Reshaping a nanobody against a Vibrio EfeO-type cupredoxin-like protein

The starting design is a nanobody that lays its three CDR loops and part of its framework across strands and loops of the target, an EfeO-type cupredoxin-like domain-containing protein from Vibrio. Every structure and binding outcome here is a computer prediction, not a measurement.

Target sequence: MVNWAKQWAVIALLMASGVAQANIHQWKETEYQTYSDKTHVKFKLINKFSKTAPFYVRIDDKKFPNKLMLSPDQEIELDITFDTPPGITSVKHVCTLMITGEENDYETCTKLTFKRY

Starting nanobody: DVQLQASGGGSVQAGGSLRLSCVASQNVDDDFTLGWYRQVPGSQRERVALIVGRDLYYAGSVEGRFTISRDNAKNSIYLQMNNLKPEDSAVYYCRAKKRGIYWGQGTQVTVSS

A model of the two together, with the target as the first chain:
């Protein structure tokens, strides 16, 4: 007897995995320890969508207006400099919005933590 | 939290025009992605027009006929709809997106032949 709770789980997993993987972040690390007031980080942004699409960067509440056009499977390395003031742990969300022309404009976010000594 | 109030819908003959307005409860600055979407009963909500920074995006079915714009002084987003067709009939929703996604309540557009 097939448990239809298992059917629901399988359907949900397949839908999530098929859709969520088109706007890819590759980070070497997401937790940083720093002694500087400014911290430089890099990541790769990868277009795994089937078409060329524009990408936009947002860091926390600040959107950057520069449009990044990426072809299918194209990757670009992005350099970002953060202010990392002494005496606090800074938390930043680096997000990219991909415009697909379909209903789902997917935004992928990565949380970064900076422990400033 | 941003609240959006949509208006300007109505009934119009094919070939006619309507202007939709969406007023935000607080400033929707250039850091928001702003848009208009529409939904026909039984279908998923589809994107009609989008503002991302200075860039404008339109669904192919409305390009050349519809214009999205914003007025930051009035905290408003507009959709000018020209040369309306019966297939444009839907409930139109404005959306503002930054970290969160905020939707207006919708305004009905009905285009008769």
């Amino acid at each position: 007897m097939v448990n239809w709770a298992k059917q629901w789980a399988v359907i949900a997993l397949l839908m999530a995995s098929g859709v969520a993987q088109a706007n890819i972040h590759q980070w070497k690390e997401t937790e940083y320890q720093t002694y500087s007031d400014k911290t430089h980080v890099k990541f790769k942004l990868i277009n795994k969508f089937s078409k060329t699409a524009p990408f936009y960067v947002r860091i926390d509440d600040k959107k950057f207006p520069n449009k990044l056009m990426l072809s299918p499977d194209q990757e670009i390395e992005l350099d970002i400099t953060f202010d990392t003031p002494p005496g606090i742990t800074s938390v930043k969300h680096v997000c990219t919005l991909m415009i697909t022309g379909e209903e789902n404009d997917y935004e992928t976010c990565t949380k970064l933590t900076f422990k400033r000594y | 939290d941003v609240q959006l109030q949509a208006s300007g819908g109505g009934s119009v003959q094919a070939g006619g025009s309507l202007r939709l307005s969406c007023v935000a409860s607080q400033n929707v600055d250039d850091d928001f992605t702003l848009g208009w979407y529409r939904q026909v009963p039984g279908s998923q909500r589809e994107r009609v027009a989008l503002i991302v920074g200075r860039d404008l995006y339109y669904a192919g079915s409305v390009e050349g006929r519809f214009t999205i714009s914003r007025d930051n002084a009035k905290n408003s987003i507009y959709l000018q709809m020209n040369n309306l067709k019966p297939e444009d009939s839907a409930v139109y929703y404005c959306r503002a997106k930054k970290r969160g996604i905020y939707w207006g309540q919708g305004t009905q557009v009905t285009v008769s032949s």

Residues are numbered sequentially along each chain, not by an antibody scheme. In CDR1, D31, F32 and T33 hydrogen-bond to the target's K63. In CDR2, V52, D55 and Y57 gather around the target's Y56. The basic CDR3 residues K97, K98 and R99 meet the target's E107, D61 and D60, respectively, while framework R47 pairs with the target's D105. Each candidate is made from the current lead, initially this design, and compared with it.

Problem. Which is predicted to bind more tightly, the current lead or a candidate with D30→N and D31→G in CDR1 and R99→K in CDR3?

Solution. The lead, by a wide margin. The candidate has no reliable pose. In the lead, D30 grazes target K63, D31 rests on target K62 and bonds to the K63 backbone, and R99 forms a salt bridge with target D60. Glycine removes a side chain and lysine alters the charged tip, but the changes cannot be judged separately.

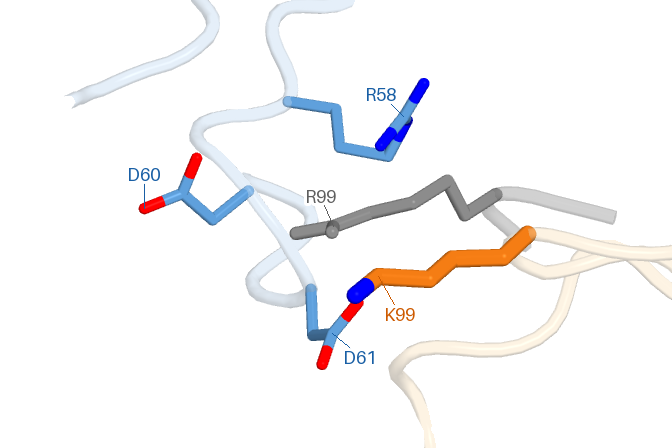
R99→K near target R58, D60 and D61, with the old side chain gray, the new one orange and target residues blue. These views use one predicted model apiece and draw its polar contacts as dashes; the description keeps to bonds found in a majority of the models.

Problem. Would K98→R in CDR3 help or hurt the interaction?

Solution. Neither, in the prediction. Arginine rests against target D61 as lysine does and adds a salt bridge to it. An exposed ion pair may barely repay the cost of displacing water. The lead keeps K98.

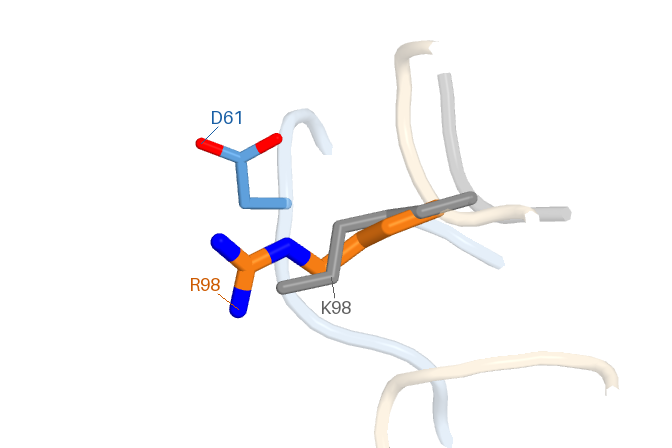
K98→R beside target D61.

Problem. Does combining F32→D in CDR1 with L50→P and Y57→W in CDR2 gain, keep or lose affinity?

Solution. Predicted affinity falls sharply, and no dependable pose emerges. In the lead, the F32 backbone bonds to target K63, L50 skims target I99 and D105, and Y57 covers target P54, Y56 and I99. Proline could distort the backbone, though any of the changes may contribute.

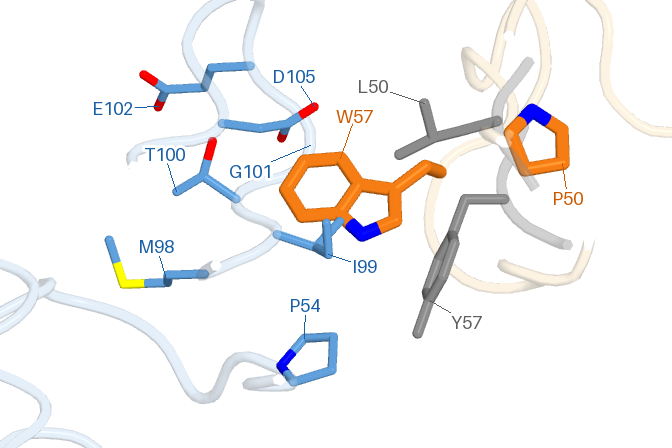
Y57→W and L50→P, overlaid on the earlier pose, near target P54, I99 and D105.

Problem. Where does a K98→L candidate stand relative to the current lead?

Solution. Ahead in predicted binding, so it becomes the lead. Both side chains pack against target D61, and the contacts alone do not explain the gain. Perhaps leucine offers similar packing with less flexibility to lose and no charge to strip of water.

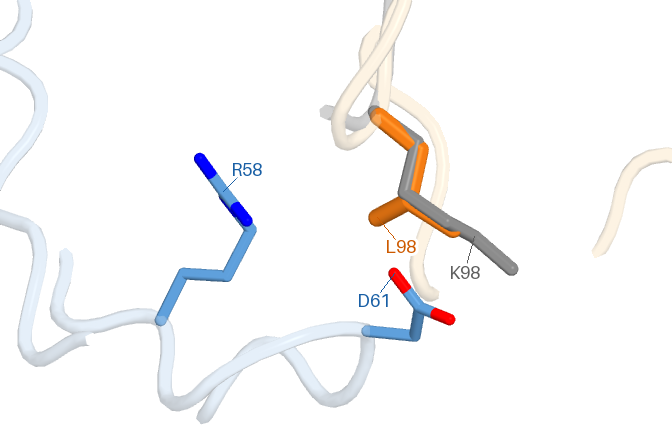
K98→L beside target R58 and D61.

Problem. How does L98→F, at the same position, affect recognition of the target?

Solution. Modelled recognition suffers badly, and leucine stays. Phenylalanine still lies against target D61, but the binder's D31 loses its packing and salt bridge with target K62 and its bond to the K63 backbone. The larger, rigid ring may nudge CDR1 out of place.

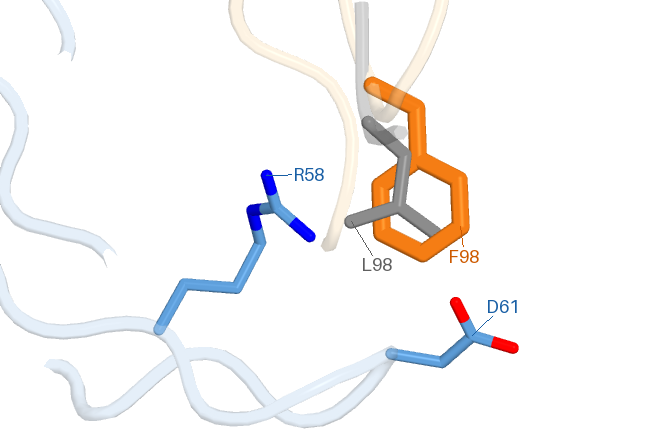
L98→F beside target R58 and D61.

Problem. Would D55→Q in CDR2 make a stronger or a weaker candidate?

Solution. Much weaker, the model suggests, with no trustworthy pose. The lead's aspartate both hydrogen-bonds to and packs against target Y56. Glutamine can also hydrogen-bond, but it is longer and neutral, and either difference might matter.

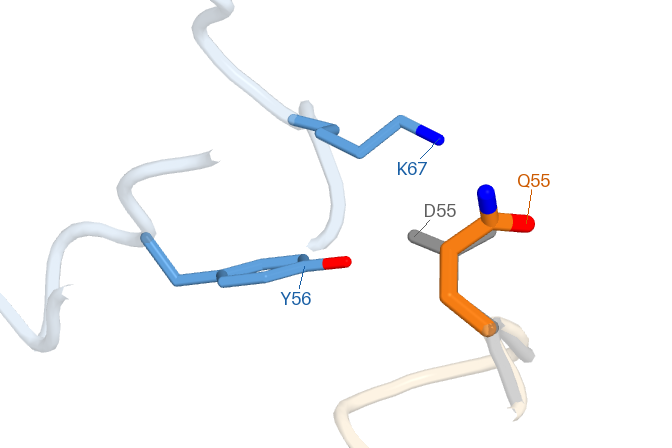
D55→Q, overlaid on the earlier pose, near target Y56 and K67.

Problem. Compare a D55→M candidate with the current lead: which should bind more tightly?

Solution. The lead is predicted to, by far. Again the candidate finds no convincing pose. Methionine could offer target Y56 a nonpolar surface, but that apparently cannot replace a short, charged hydrogen-bond acceptor.

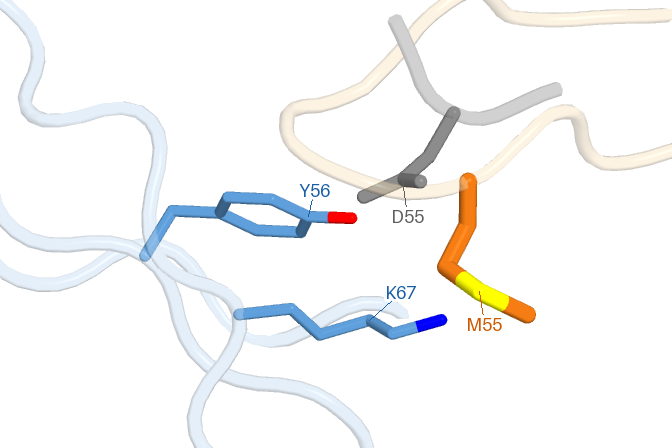
D55→M, overlaid on the earlier pose, near target Y56 and K67.

Problem. Would R95→I, at the base of CDR3, help or hurt?

Solution. It hurts predicted binding. The lead's R95 forms a salt bridge with target D105, whereas isoleucine makes no lasting contact. The binder's R47 also loses a hydrogen bond to the backbone of target T100. This acidic spot seems to suit a long, positive side chain, and R95 stays.

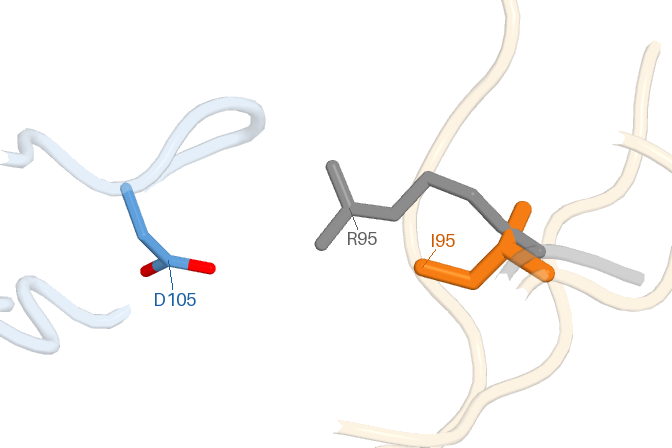
R95→I near target D105.

Problem. What happens to affinity with D55→N in CDR2?

Solution. Computed affinity drops steeply. Asparagine keeps the hydrogen bond to target Y56 but not the packing, and the binder's R47 releases the target's T100 backbone. Since asparagine is nearly aspartate's shape, and all three replacements are neutral, the negative charge probably matters. Target K67 lies nearby, though no salt bridge to it is seen.

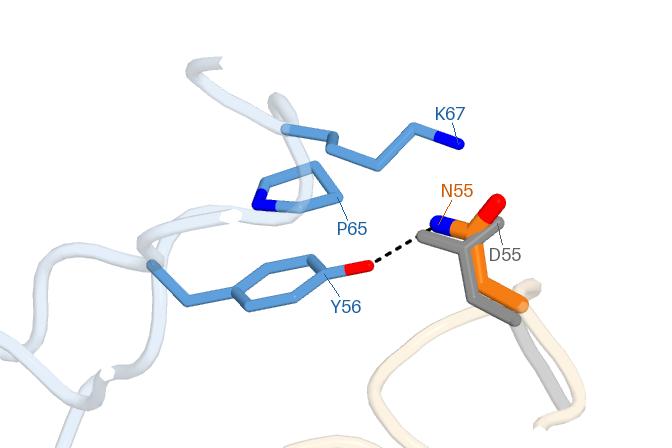
D55→N near target Y56, P65 and K67.

Problem. Where does Y57→M in CDR2 place a candidate against the lead?

Solution. About level in the prediction, so tyrosine stays. Methionine gives up the hydrogen bond to target Y56 but still packs against target P54, Y56 and I99. Elsewhere, the binder's R47 bonds to the target's E102 backbone, and its R54 engages target P65. Either the lost bond matters little or these additions offset it.

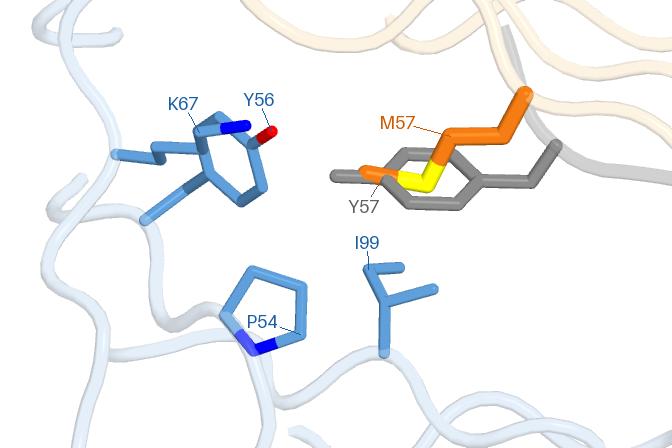
Y57→M near target P54, Y56, K67 and I99.

Problem. What does D31→N in CDR1 do to recognition?

Solution. Predicted recognition improves, and this becomes the lead. Asparagine gives up the salt bridge with target K62 but keeps the packing there and the bond to the K63 backbone. It adds packing on target D61 and a bond from its own backbone to K63. A neutral amide plausibly approaches acidic D61 more easily than a carboxylate can.

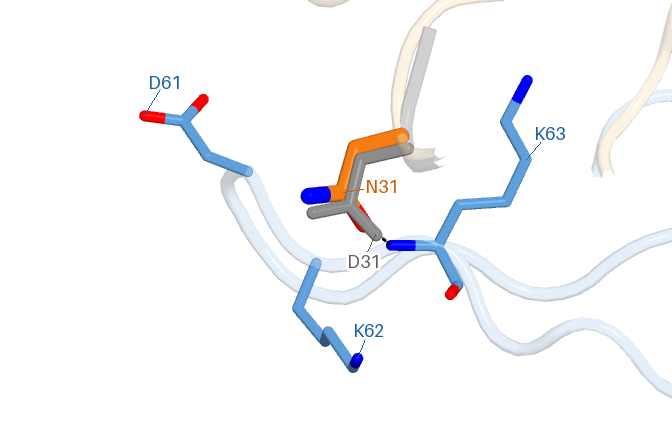
D31→N beside target D61, K62 and K63.

Problem. Is a candidate with G100→N in CDR3 stronger or weaker?

Solution. Neither; the two are modelled as equivalent. Neither glycine nor asparagine holds a contact with the target, so the added side chain likely has little to do. The lead keeps G100.

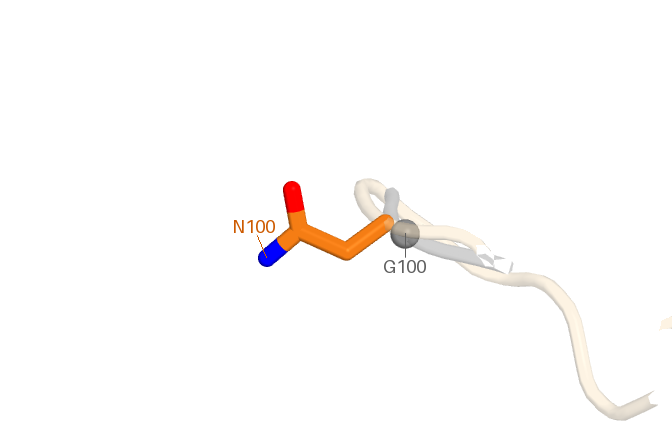
G100→N, with no target residue close enough to draw.

Problem. Which binds more tightly in the model, the lead or a candidate with Y57→L in CDR2 and L98→W and R99→H in CDR3?

Solution. The lead, by a long way. The candidate cannot be placed with confidence. Its changes affect Y57's cover of target P54, Y56 and I99, L98's packing on target D61, and R99's salt bridges with target D60 and D61. Tryptophan may crowd position 98 as phenylalanine seems to, but nothing isolates it.

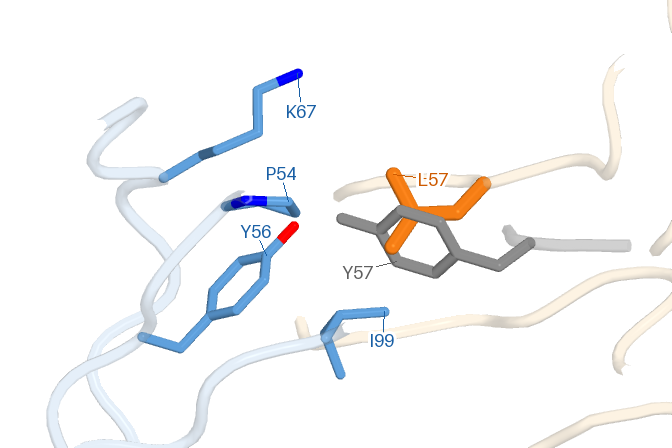
Y57→L near target P54, Y56, K67 and I99.

Problem. Would N31→R and F32→E in CDR1, with V52→T in CDR2, help or hurt?

Solution. They hurt greatly in the prediction, leaving no credible pose. In the lead, N31 fits along target D61 to K63, F32 brushes K63, and V52 packs against target Y56. New charges in CDR1 or a hydroxyl at a nonpolar contact could each be responsible.

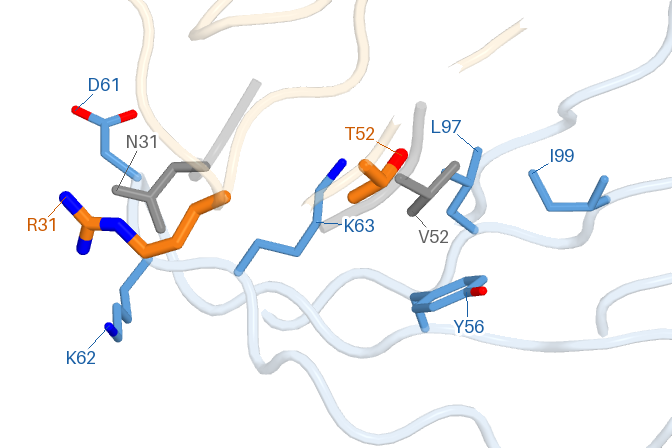
N31→R and V52→T, overlaid on the earlier pose, near target Y56, D61, K62 and K63.

Problem. Does D30→R in CDR1 raise, preserve or lower affinity?

Solution. Predicted affinity is preserved, and the lead is unchanged. Either residue only grazes target K63, although the binder's N31 loses its own backbone's bond to that lysine. Tolerating a charge reversal suggests that position 30 is peripheral.

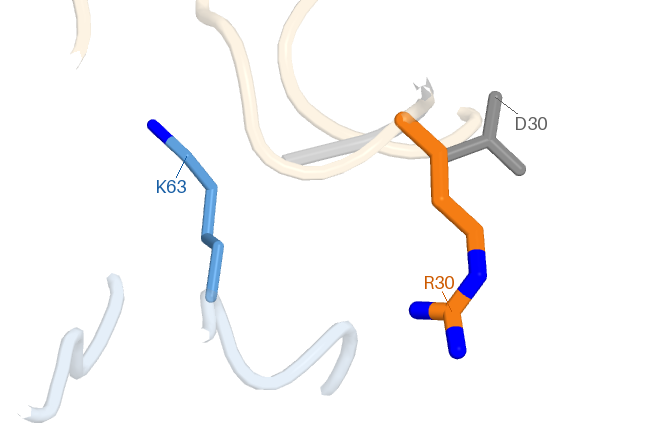
D30→R near target K63.

Problem. Where does a candidate with Y57→W alone stand?

Solution. Behind the lead in computed binding. Tryptophan keeps the hydrogen bond to target Y56 and the packing on target P54 and I99, and the binder's K97 gains packing on target E107. But it no longer packs against Y56, which both tyrosine and methionine do. That close fit may count for more than the hydrogen bond.

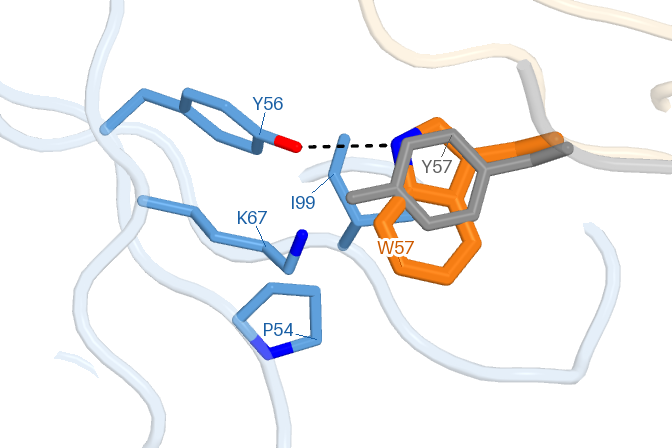
Y57→W near target P54, Y56, K67 and I99.

Problem. How do D30→R in CDR1 and G53→L and R54→E in CDR2 together affect recognition?

Solution. Modelled recognition improves, and all three changes enter the lead. Where glycine held no contact, L53 packs against target Y56, K63 and P65, and the binder's L98 gains a backbone bond to target R58. R30 no longer grazes K63, and position 54 has no steady contact before or after. Leucine filling unused space is the likeliest explanation, but it is never tested without R54→E.

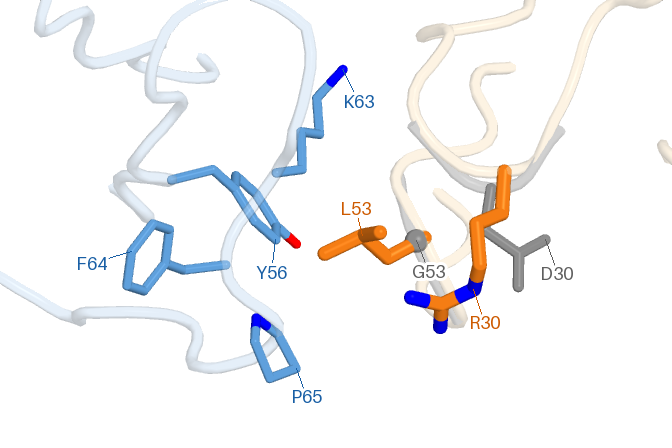
G53→L and D30→R near target Y56, K63, F64 and P65.

Problem. Would R30→D and N31→F in CDR1, with L98→R in CDR3, make a stronger or a weaker candidate?

Solution. Weaker, by prediction, so the lead stands. D30 just reaches target K63. F31 keeps its backbone bond to K63 but loses asparagine's other contacts along target D61 to K63, and R98 only skims target R58 and D61, which leucine engages. The binder's T33 and V52 also let go of K63. New contacts, from binder D29 to K63 and from F32 to target Y56 and R58, apparently do not compensate, though no single change can be blamed.

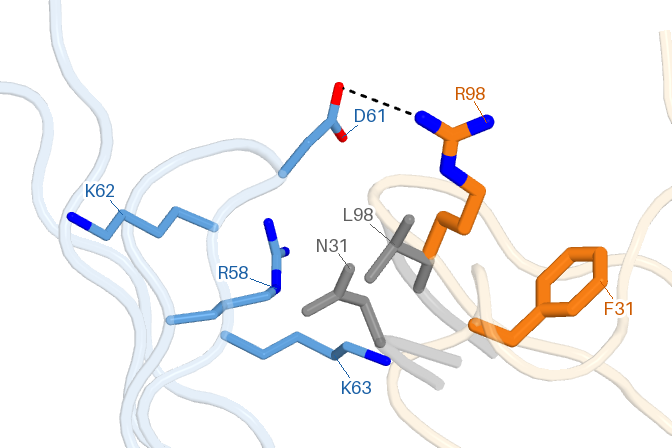
N31→F and L98→R near target R58, D61, K62 and K63.

The best design overall carries D30→R, D31→N, G53→L, R54→E and K98→L. It is predicted to bind far better than the start, with a confidently modelled interface.

Final nanobody: DVQLQASGGGSVQAGGSLRLSCVASQNVDRNFTLGWYRQVPGSQRERVALIVLEDLYYAGSVEGRFTISRDNAKNSIYLQMNNLKPEDSAVYYCRAKLRGIYWGQGTQVTVSS

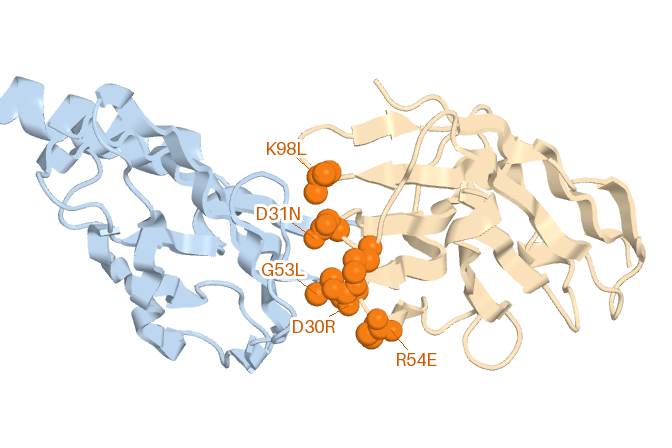
The final complex, with the target pale blue, the binder pale orange and side chains that differ from the start as orange spheres.

What does this target want from a binder? Around its Y56, the predictions favor close nonpolar packing from V52, L53 and Y57, with aspartate at 55. Methionine also serves at 57. Along the target's D61 to K63 loop, they favor a small neutral amide at 31 and leucine at 98, with T33 hydrogen-bonding alongside. The target's acidic residues are met by positive side chains: R47 and R95 at D105, where framework Y37 adds a hydrogen bond, K97 at E107, and R99 at D61. Of these, only R95 is tested alone. Binder positions 30 and 100 appear tolerant.

The predictions disfavor neutralizing D55, trading R95 for isoleucine, and putting tryptophan at 57 or phenylalanine at 98. They also do not reward every salt bridge: beside the target's D61 and K62, well-fitted neutral side chains fare better than charged ones.